The target is molybdenum cofactor cytidylyltransferase from an Acidobacteriota bacterium.

Target sequence: MKRVAGLILAAGKSERMGSPKPLLRIYGRTFLEHIASEAQQSNLTEVKIVLGFRAELILERLPQLRQYVIINPKYEKGQLSSLISGLKTLEGASLDGVMPFLVDHPFVNRQLINQLVDSFSNHDNPIVTPTYRKKRGHPLIFGDELFPELLNAPVDQGAQVVVRKYQDKILHVETDEAGILLDIDTPKAYQEYVLNRRTLNGD

Starting minibinder: MPKISDEAAAFFAEVLLSADIPTGGMSPDQVKMLIDLYLMEKGLFSDETYRLVDDIDDFIDQLTEEQLQEILAEAERRRKQ

This is the structural model for those sequences.
Amino acid sequence: MKRVAGLILAAGKSERMGSPKPLLRIYGRTFLEHIASEAQQSNLTEVKIVLGFRAELILERLPQLRQYVIINPKYEKGQLSSLISGLKTLEGASLDGVMPFLVDHPFVNRQLINQLVDSFSNHDNPIVTPTYRKKRGHPLIFGDELFPELLNAPVDQGAQVVVRKYQDKILHVETDEAGILLDIDTPKAYQEYVLNRRTLNGD
Amino acid sequence: MPKISDEAAAFFAEVLLSADIPTGGMSPDQVKMLIDLYLMEKGLFSDETYRLVDDIDDFIDQLTEEQLQEILAEAERRRKQ
């Protein structure tokens, strides 16, 4: 089994509201608690959480997560700065890959995570992504051969620069998990997909 | 009826008056998600607001199902006045 670390990227500021999305609730827990719990109960080697915006508010409410938390003071530079911050803390951990989790994509579970780690372990692809009806979703795995490129990527262009460069080497793992396509970044999306539990299949 | 501060009760009432309550009511978790929706819509993510949310969450967790549905029914009556 390849060694893959989870990095929960929860440092960002909601553009619209300054909202700490990690504290929004789903399944009787906050988004952050749910993602962390599923990742920690998976085949991931270790899990870290990157906070930034309102980190003290989040830690006061979720003090049990403090031991897993990395603070990125440069969170305003974008999501890639948080991924880089997390990767730097994992130097020397002998990892084969990293799985970034986006806190506004709370529809993850340990079975999905394990399926992705297993597929990564059985292939030589540098990137693994889940798909639903041929559409790529989250979370994905970056192989350790890509860590130097991620660490040196332009922060304003994001990790997608690396994904596009290796797009012909992506292992697509077809799933029946429509939730991999859902992001919760507006009140309407939250009402529709979290409170009312609408699915893409019933569209 | 469990105890709740006047300030938390007023905030909770404000949340409940902001939305239609379905016929048949809402579960405790659905009410908590409704609070979160209200916070998103109003941009209310301060330490003071989360103190009120904690008080409301504790209150909700102590309610019987019957007490919760009575509160929701009363809020719906007031919203329609």

Every structure and every change in binding here is a prediction, not a measurement.

We begin with the starting design as the incumbent, the best so far. The first candidate changes the binder's leucine 37 to arginine and glutamate 41 to glutamine, both in helix 2. Leu37 lies against the target's Pro187, Tyr190 and Gln191, and Glu41 against Pro187. Predicted binding is much weaker, and the binder cannot be placed reliably. A charge on that largely nonpolar patch may be costly.

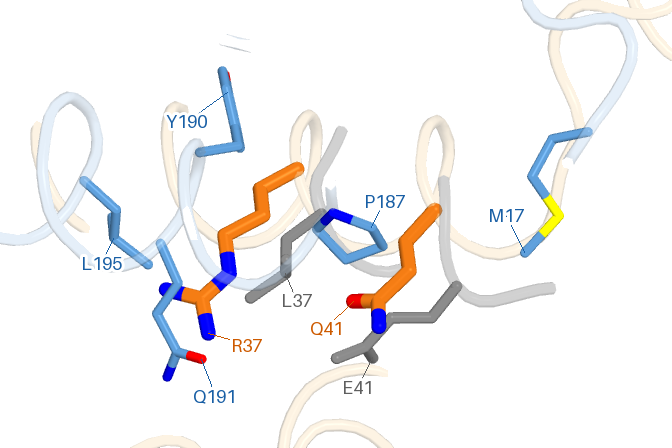
Leucine 37 to arginine and glutamate 41 to glutamine, overlaid on the incumbent's pose near Pro187 and Tyr190, with old side chains gray, new ones orange and the target blue. Only one of the repeated predictions is pictured each time, with dashes for its possible hydrogen bonds; a bond that most other predictions lack is treated as absent in the text.

Next come leucine 37 to tyrosine and, in helix 3, aspartate 57 to serine. Asp57 forms a salt bridge with the target's Arg25. This candidate comes out far behind in the prediction, with no dependable pose. Serine gives up the charge pairing, and tyrosine may be too bulky.

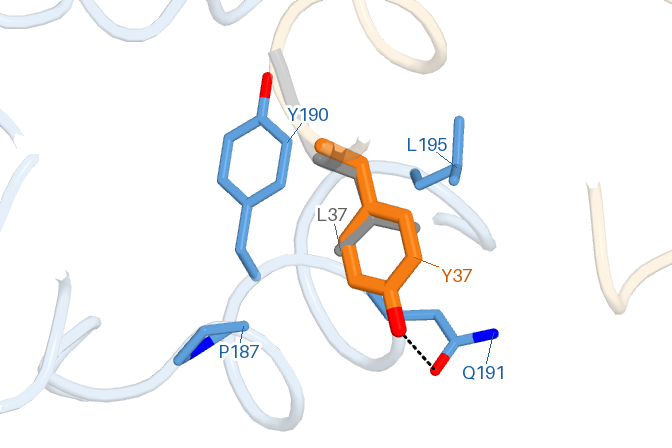
Leucine 37 to tyrosine, beside the target's Pro187, Tyr190 and Gln191.

Now take glutamate 41 to alanine with tyrosine 50 to phenylalanine. Tyr50, in helix 3, rests on the target's Leu23, Leu57 and Arg61. Predicted affinity is far lower, and the placement is uncertain. Both mutations remove polar groups, but the known contacts don't explain so large a loss.

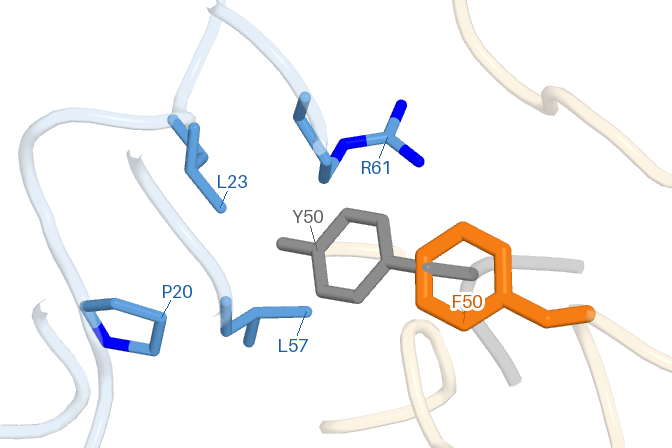
Tyrosine 50 to phenylalanine, overlaid near the target's Leu23, Leu57 and Arg61.

Another candidate pairs aspartate 36 to glutamate with glycine 43 to asparagine. Asp36, in helix 2, touches the target's Leu24, hydrogen-bonds to Tyr190 and the Arg25 backbone, and forms a salt bridge with Arg25. Gly43, in a loop, has no lasting contact. The pair is predicted to weaken binding sharply, leaving the pose unresolved. Glutamate's extra carbon may misalign those bonds, or the loop may need glycine's flexibility.

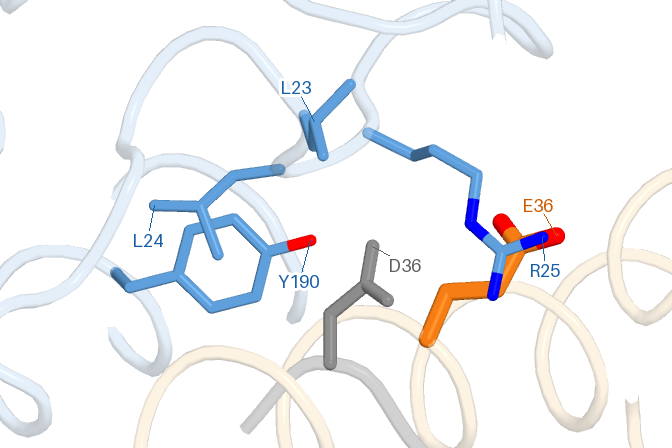
Aspartate 36 to glutamate, overlaid near the target's Leu24, Arg25 and Tyr190.

Then we have aspartate 29 to serine and glutamate 41 to leucine. Asp29, in helix 2, only grazes the target's Gly28, while Glu41 meets Pro187. This is expected to be a much weaker binder, with no trustworthy pose. Such modest contacts offer little explanation, though all three replacements of Glu41 remove a negative charge.

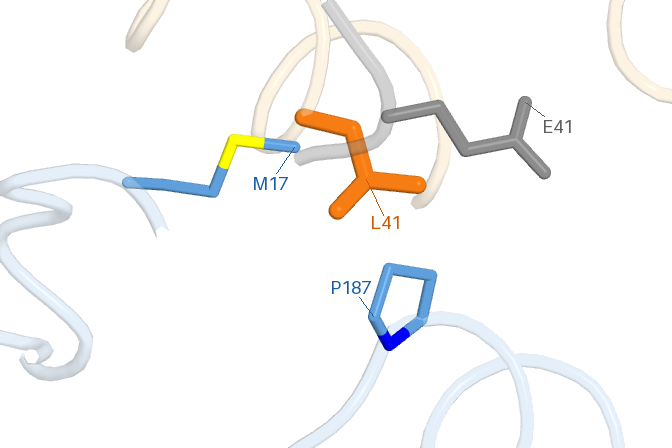
Glutamate 41 to leucine, overlaid near the target's Met17 and Pro187.

Consider lysine 32 to alanine and methionine 33 to lysine, in helix 2. Lys32 leans on the target's Arg25 and hydrogen-bonds to it through the backbone. Met33 covers the target's Tyr190, Val194 and Leu195. Predicted binding is far weaker, and no clear arrangement emerges. Lysine at 33 may be repelled by the target's nearby Arg197, and alanine offers less packing.

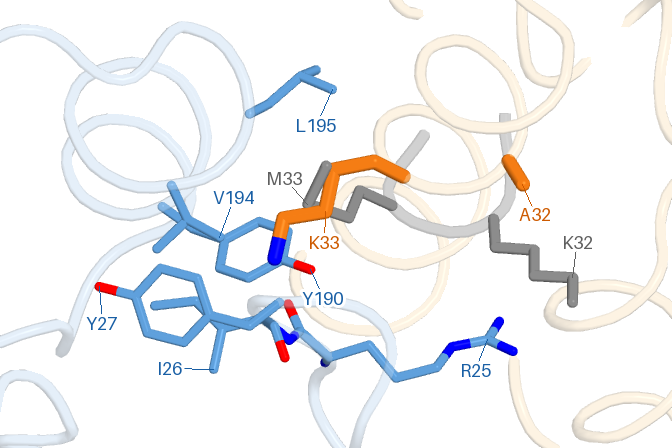
Lysine 32 to alanine and methionine 33 to lysine, overlaid near the target's Arg25, Tyr190 and Val194.

Leucine 37 to tyrosine returns, now with methionine 40 to asparagine. Met40, in helix 2, nestles against the target's Leu24, Pro187 and Tyr190, sharing the latter two with Leu37. The candidate falls far behind in the prediction and cannot be positioned with confidence. Short, polar asparagine probably fills this greasy site poorly, though the tyrosine could also be responsible.

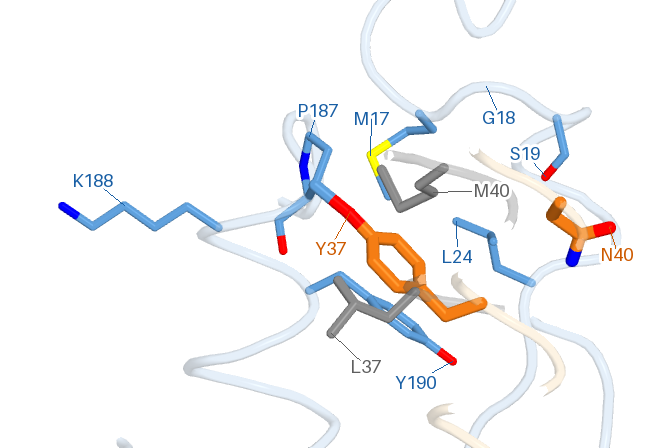
Leucine 37 to tyrosine and methionine 40 to asparagine, near the target's Leu24, Pro187 and Tyr190.

We go back to the residues facing the target's Arg25 and Val194, with lysine 32 to glutamate and methionine 33 to glutamate. Predicted affinity is higher, and this becomes the incumbent. Glu32 keeps lysine's contacts. Glu33 keeps methionine's packing, while adding a salt bridge to the target's Arg197 and a hydrogen bond to its Tyr27 backbone. Those bonds plausibly explain the gain, although neither mutation is tested alone. Elsewhere, the binder's Asp47 gains a salt bridge to the target's Arg54, and Asp36 loses its hydrogen bond to Tyr190.

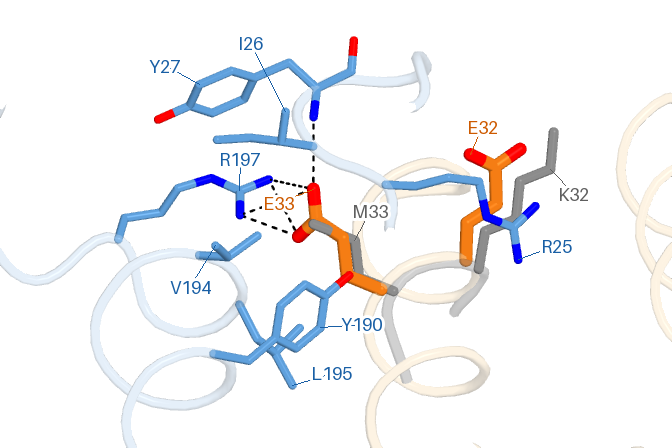
Lysine 32 and methionine 33 to glutamate, with the target's Arg25, Tyr27 and Arg197.

With both glutamates carried forward, we try methionine 40 to arginine and tyrosine 50 to lysine. Here Met40 also reaches the target's Met17, and Tyr50 its Pro20. The mutations are predicted to weaken binding greatly, and the pose is undetermined. Both put positive charge on hydrophobic surfaces, which is probably unfavorable.

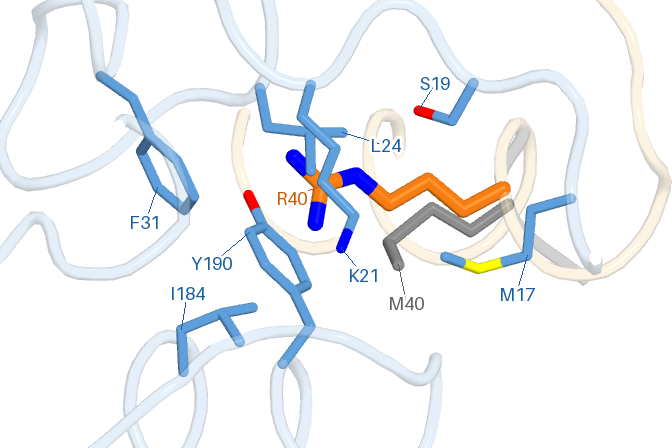
Methionine 40 to arginine, overlaid near the target's Met17, Leu24 and Tyr190.

Next, glutamate 33 to aspartate accompanies leucine 37 to arginine. Glu33 links the target's Tyr27 and Arg197, and Leu37 sits on its Pro187 patch. Predicted binding is much weaker, without a reliable placement. Aspartate may be too short to span those partners, and arginine may again suit the patch poorly.

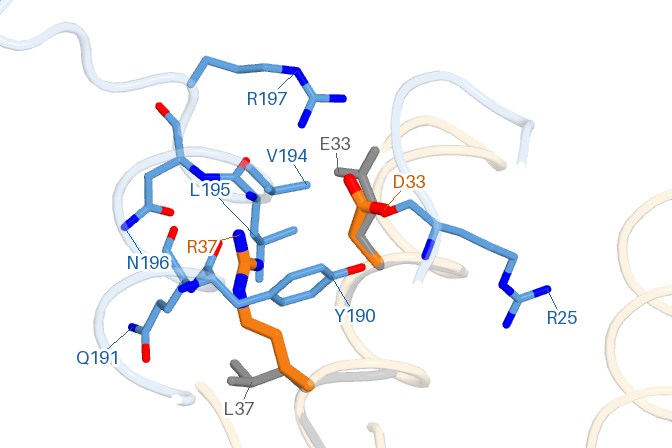
Glutamate 33 to aspartate and leucine 37 to arginine, overlaid near the target's Tyr190, Gln191 and Arg197.

Now come leucine 34 to alanine and methionine 40 to serine. Leu34, in helix 2, just brushes the target's Leu195, whereas Met40 fills the site by Leu24. We get a far lower predicted affinity and an unsettled pose. Losing methionine's packing seems the likelier cause.

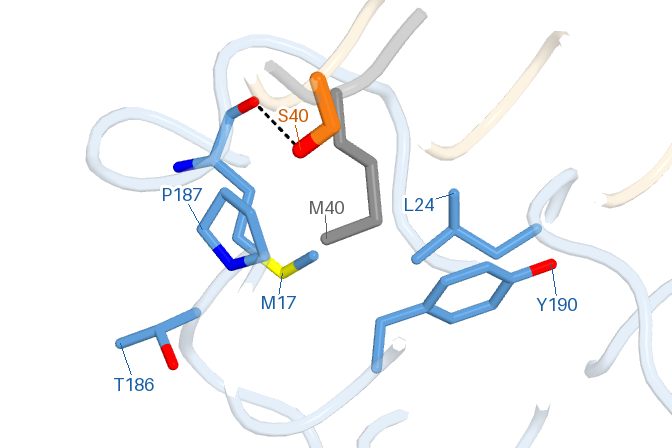
Methionine 40 to serine, near the target's Met17, Leu24, Pro187 and Tyr190.

The following candidate has isoleucine 21 to valine and leucine 37 to alanine. Ile21, in a loop, contacts the target's Leu195, and Leu37 spans Pro187, Tyr190 and Gln191. It comes out behind in the prediction. Val21 makes no steady contact, Ala37 reaches only Tyr190, and the binder's Glu33, Glu41 and Phe45 each lose a contact. The smaller side chains apparently loosen the fit.

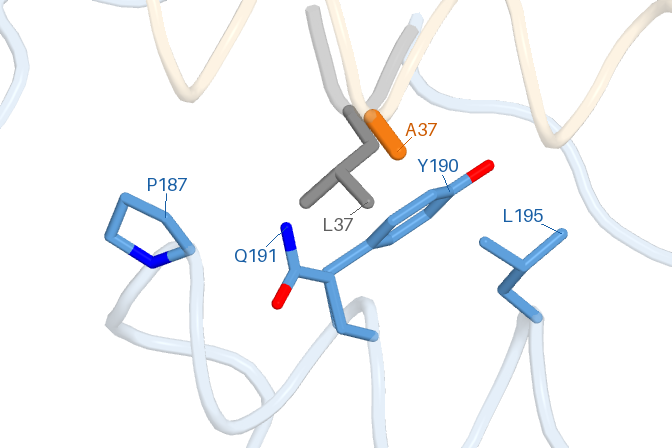
Leucine 37 to alanine, beside the target's Pro187, Tyr190 and Gln191.

What about glycine 43 to tryptophan and aspartate 54 to tryptophan? Gly43 now skims the target's Met17, and Asp54, in helix 3, forms a salt bridge with its Arg61. The result is expected to be a far weaker binder. Trp43 does meet the target's Gly18 and Ser19, and Trp54 its Pro20, Leu23, Leu57 and Arg61. But the salt bridge goes, as do Glu33's bond to Tyr27, Asp36's packing against Arg25 and Met40's contact with Met17. The bulky rings may shift helix 2 out of place.

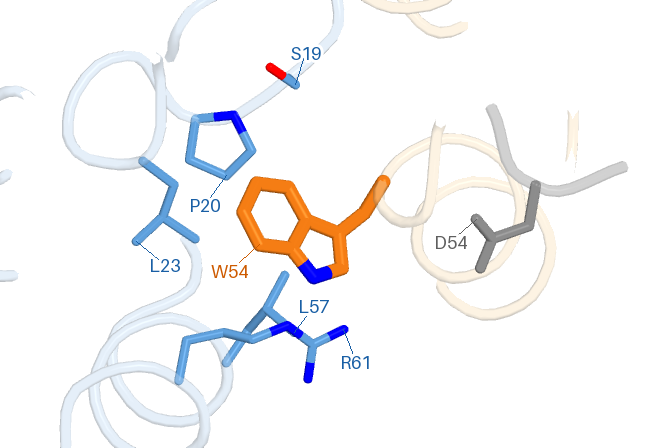
Aspartate 54 to tryptophan, with the old binder overlaid on the new pose, near the target's Leu23, Leu57 and Arg61.

Take glutamate 33 to leucine with methionine 40 to lysine, replacing the partner of the target's Arg197 and the occupant of its Leu24 site. Predicted binding is again far weaker, with no convincing pose. Leucine cannot make glutamate's polar bonds, but since methionine was tolerated at 33, the charge at 40 looks more suspect.

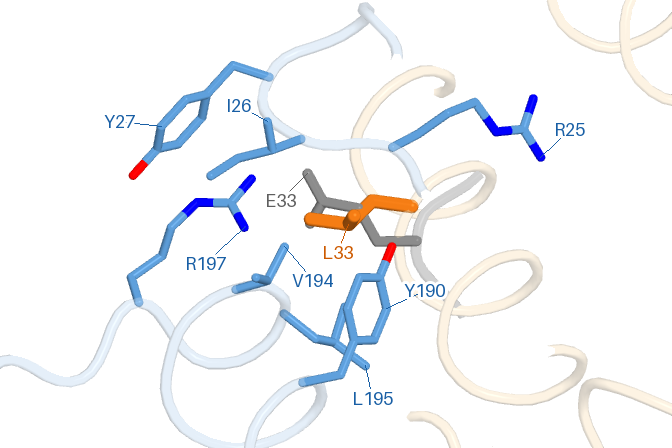
Glutamate 33 to leucine, overlaid near the target's Tyr27, Val194 and Arg197.

Then come isoleucine 21 to glutamine and glutamate 32 to lysine, at the contacts with the target's Leu195 and Arg25, respectively. The pair is predicted to strengthen binding, giving a new incumbent. Gln21 hydrogen-bonds to the target's Gln191 and Asn196, while the restored Lys32 keeps the same contacts. The binder's Asp20 also bonds to Gln191, Gln30 bonds to the Leu195 backbone, and Met26 settles against Leu195. This network probably anchors the loop, though the two mutations are not separated.

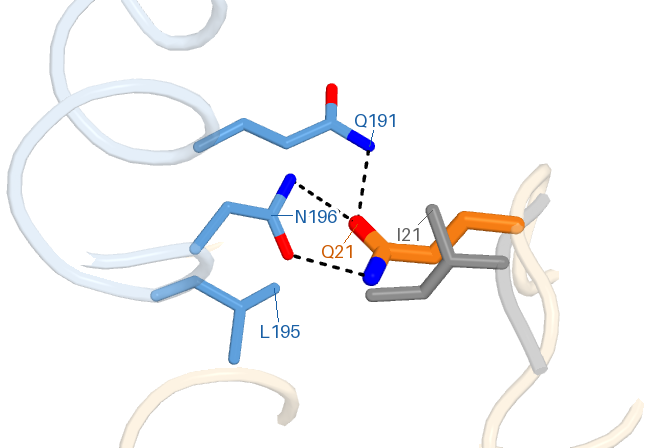
Isoleucine 21 to glutamine, with the target's Gln191, Leu195 and Asn196.

That incumbent is the best design overall: MPKISDEAAAFFAEVLLSADQPTGGMSPDQVKELIDLYLMEKGLFSDETYRLVDDIDDFIDQLTEEQLQEILAEAERRRKQ

It differs from the start only by isoleucine 21 to glutamine and methionine 33 to glutamate. Its predicted binding is much stronger, and its interface is modelled with confidence.

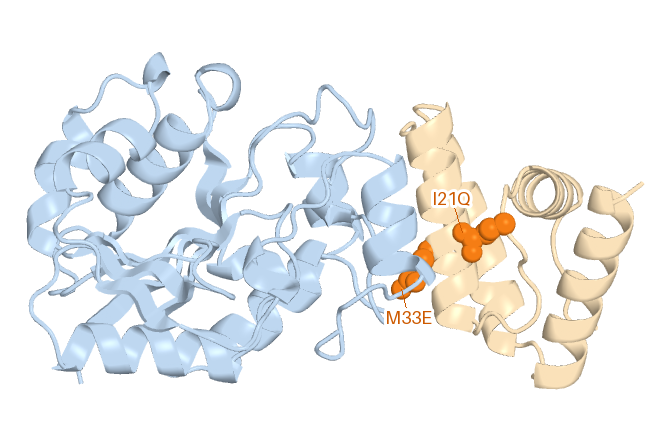
The final complex, target pale blue and binder pale orange, with the changed side chains as orange spheres.

So what does this target want? Allowing that mutations always came in pairs, the predictions favor a hydrophobic center: the binder's Leu37 and Met40 against the target's Pro187 and Tyr190, with aromatic Phe45 by Pro20 and Tyr50 by Leu23 and Leu57. Around it, they favor acidic binder residues facing target arginines: Glu33 for Arg197, Asp36 and Asp57 for Arg25, Asp47 for Arg54, and Asp54 for Arg61. Position 21 suits a hydrogen-bonding glutamine, and 32 accepts lysine or glutamate. They argue against positive charge at 33, 37, 40 or 50, against shrinking 37 or 40, against added bulk at 37, 43 or 54, and, for less clear reasons, against replacing Glu41.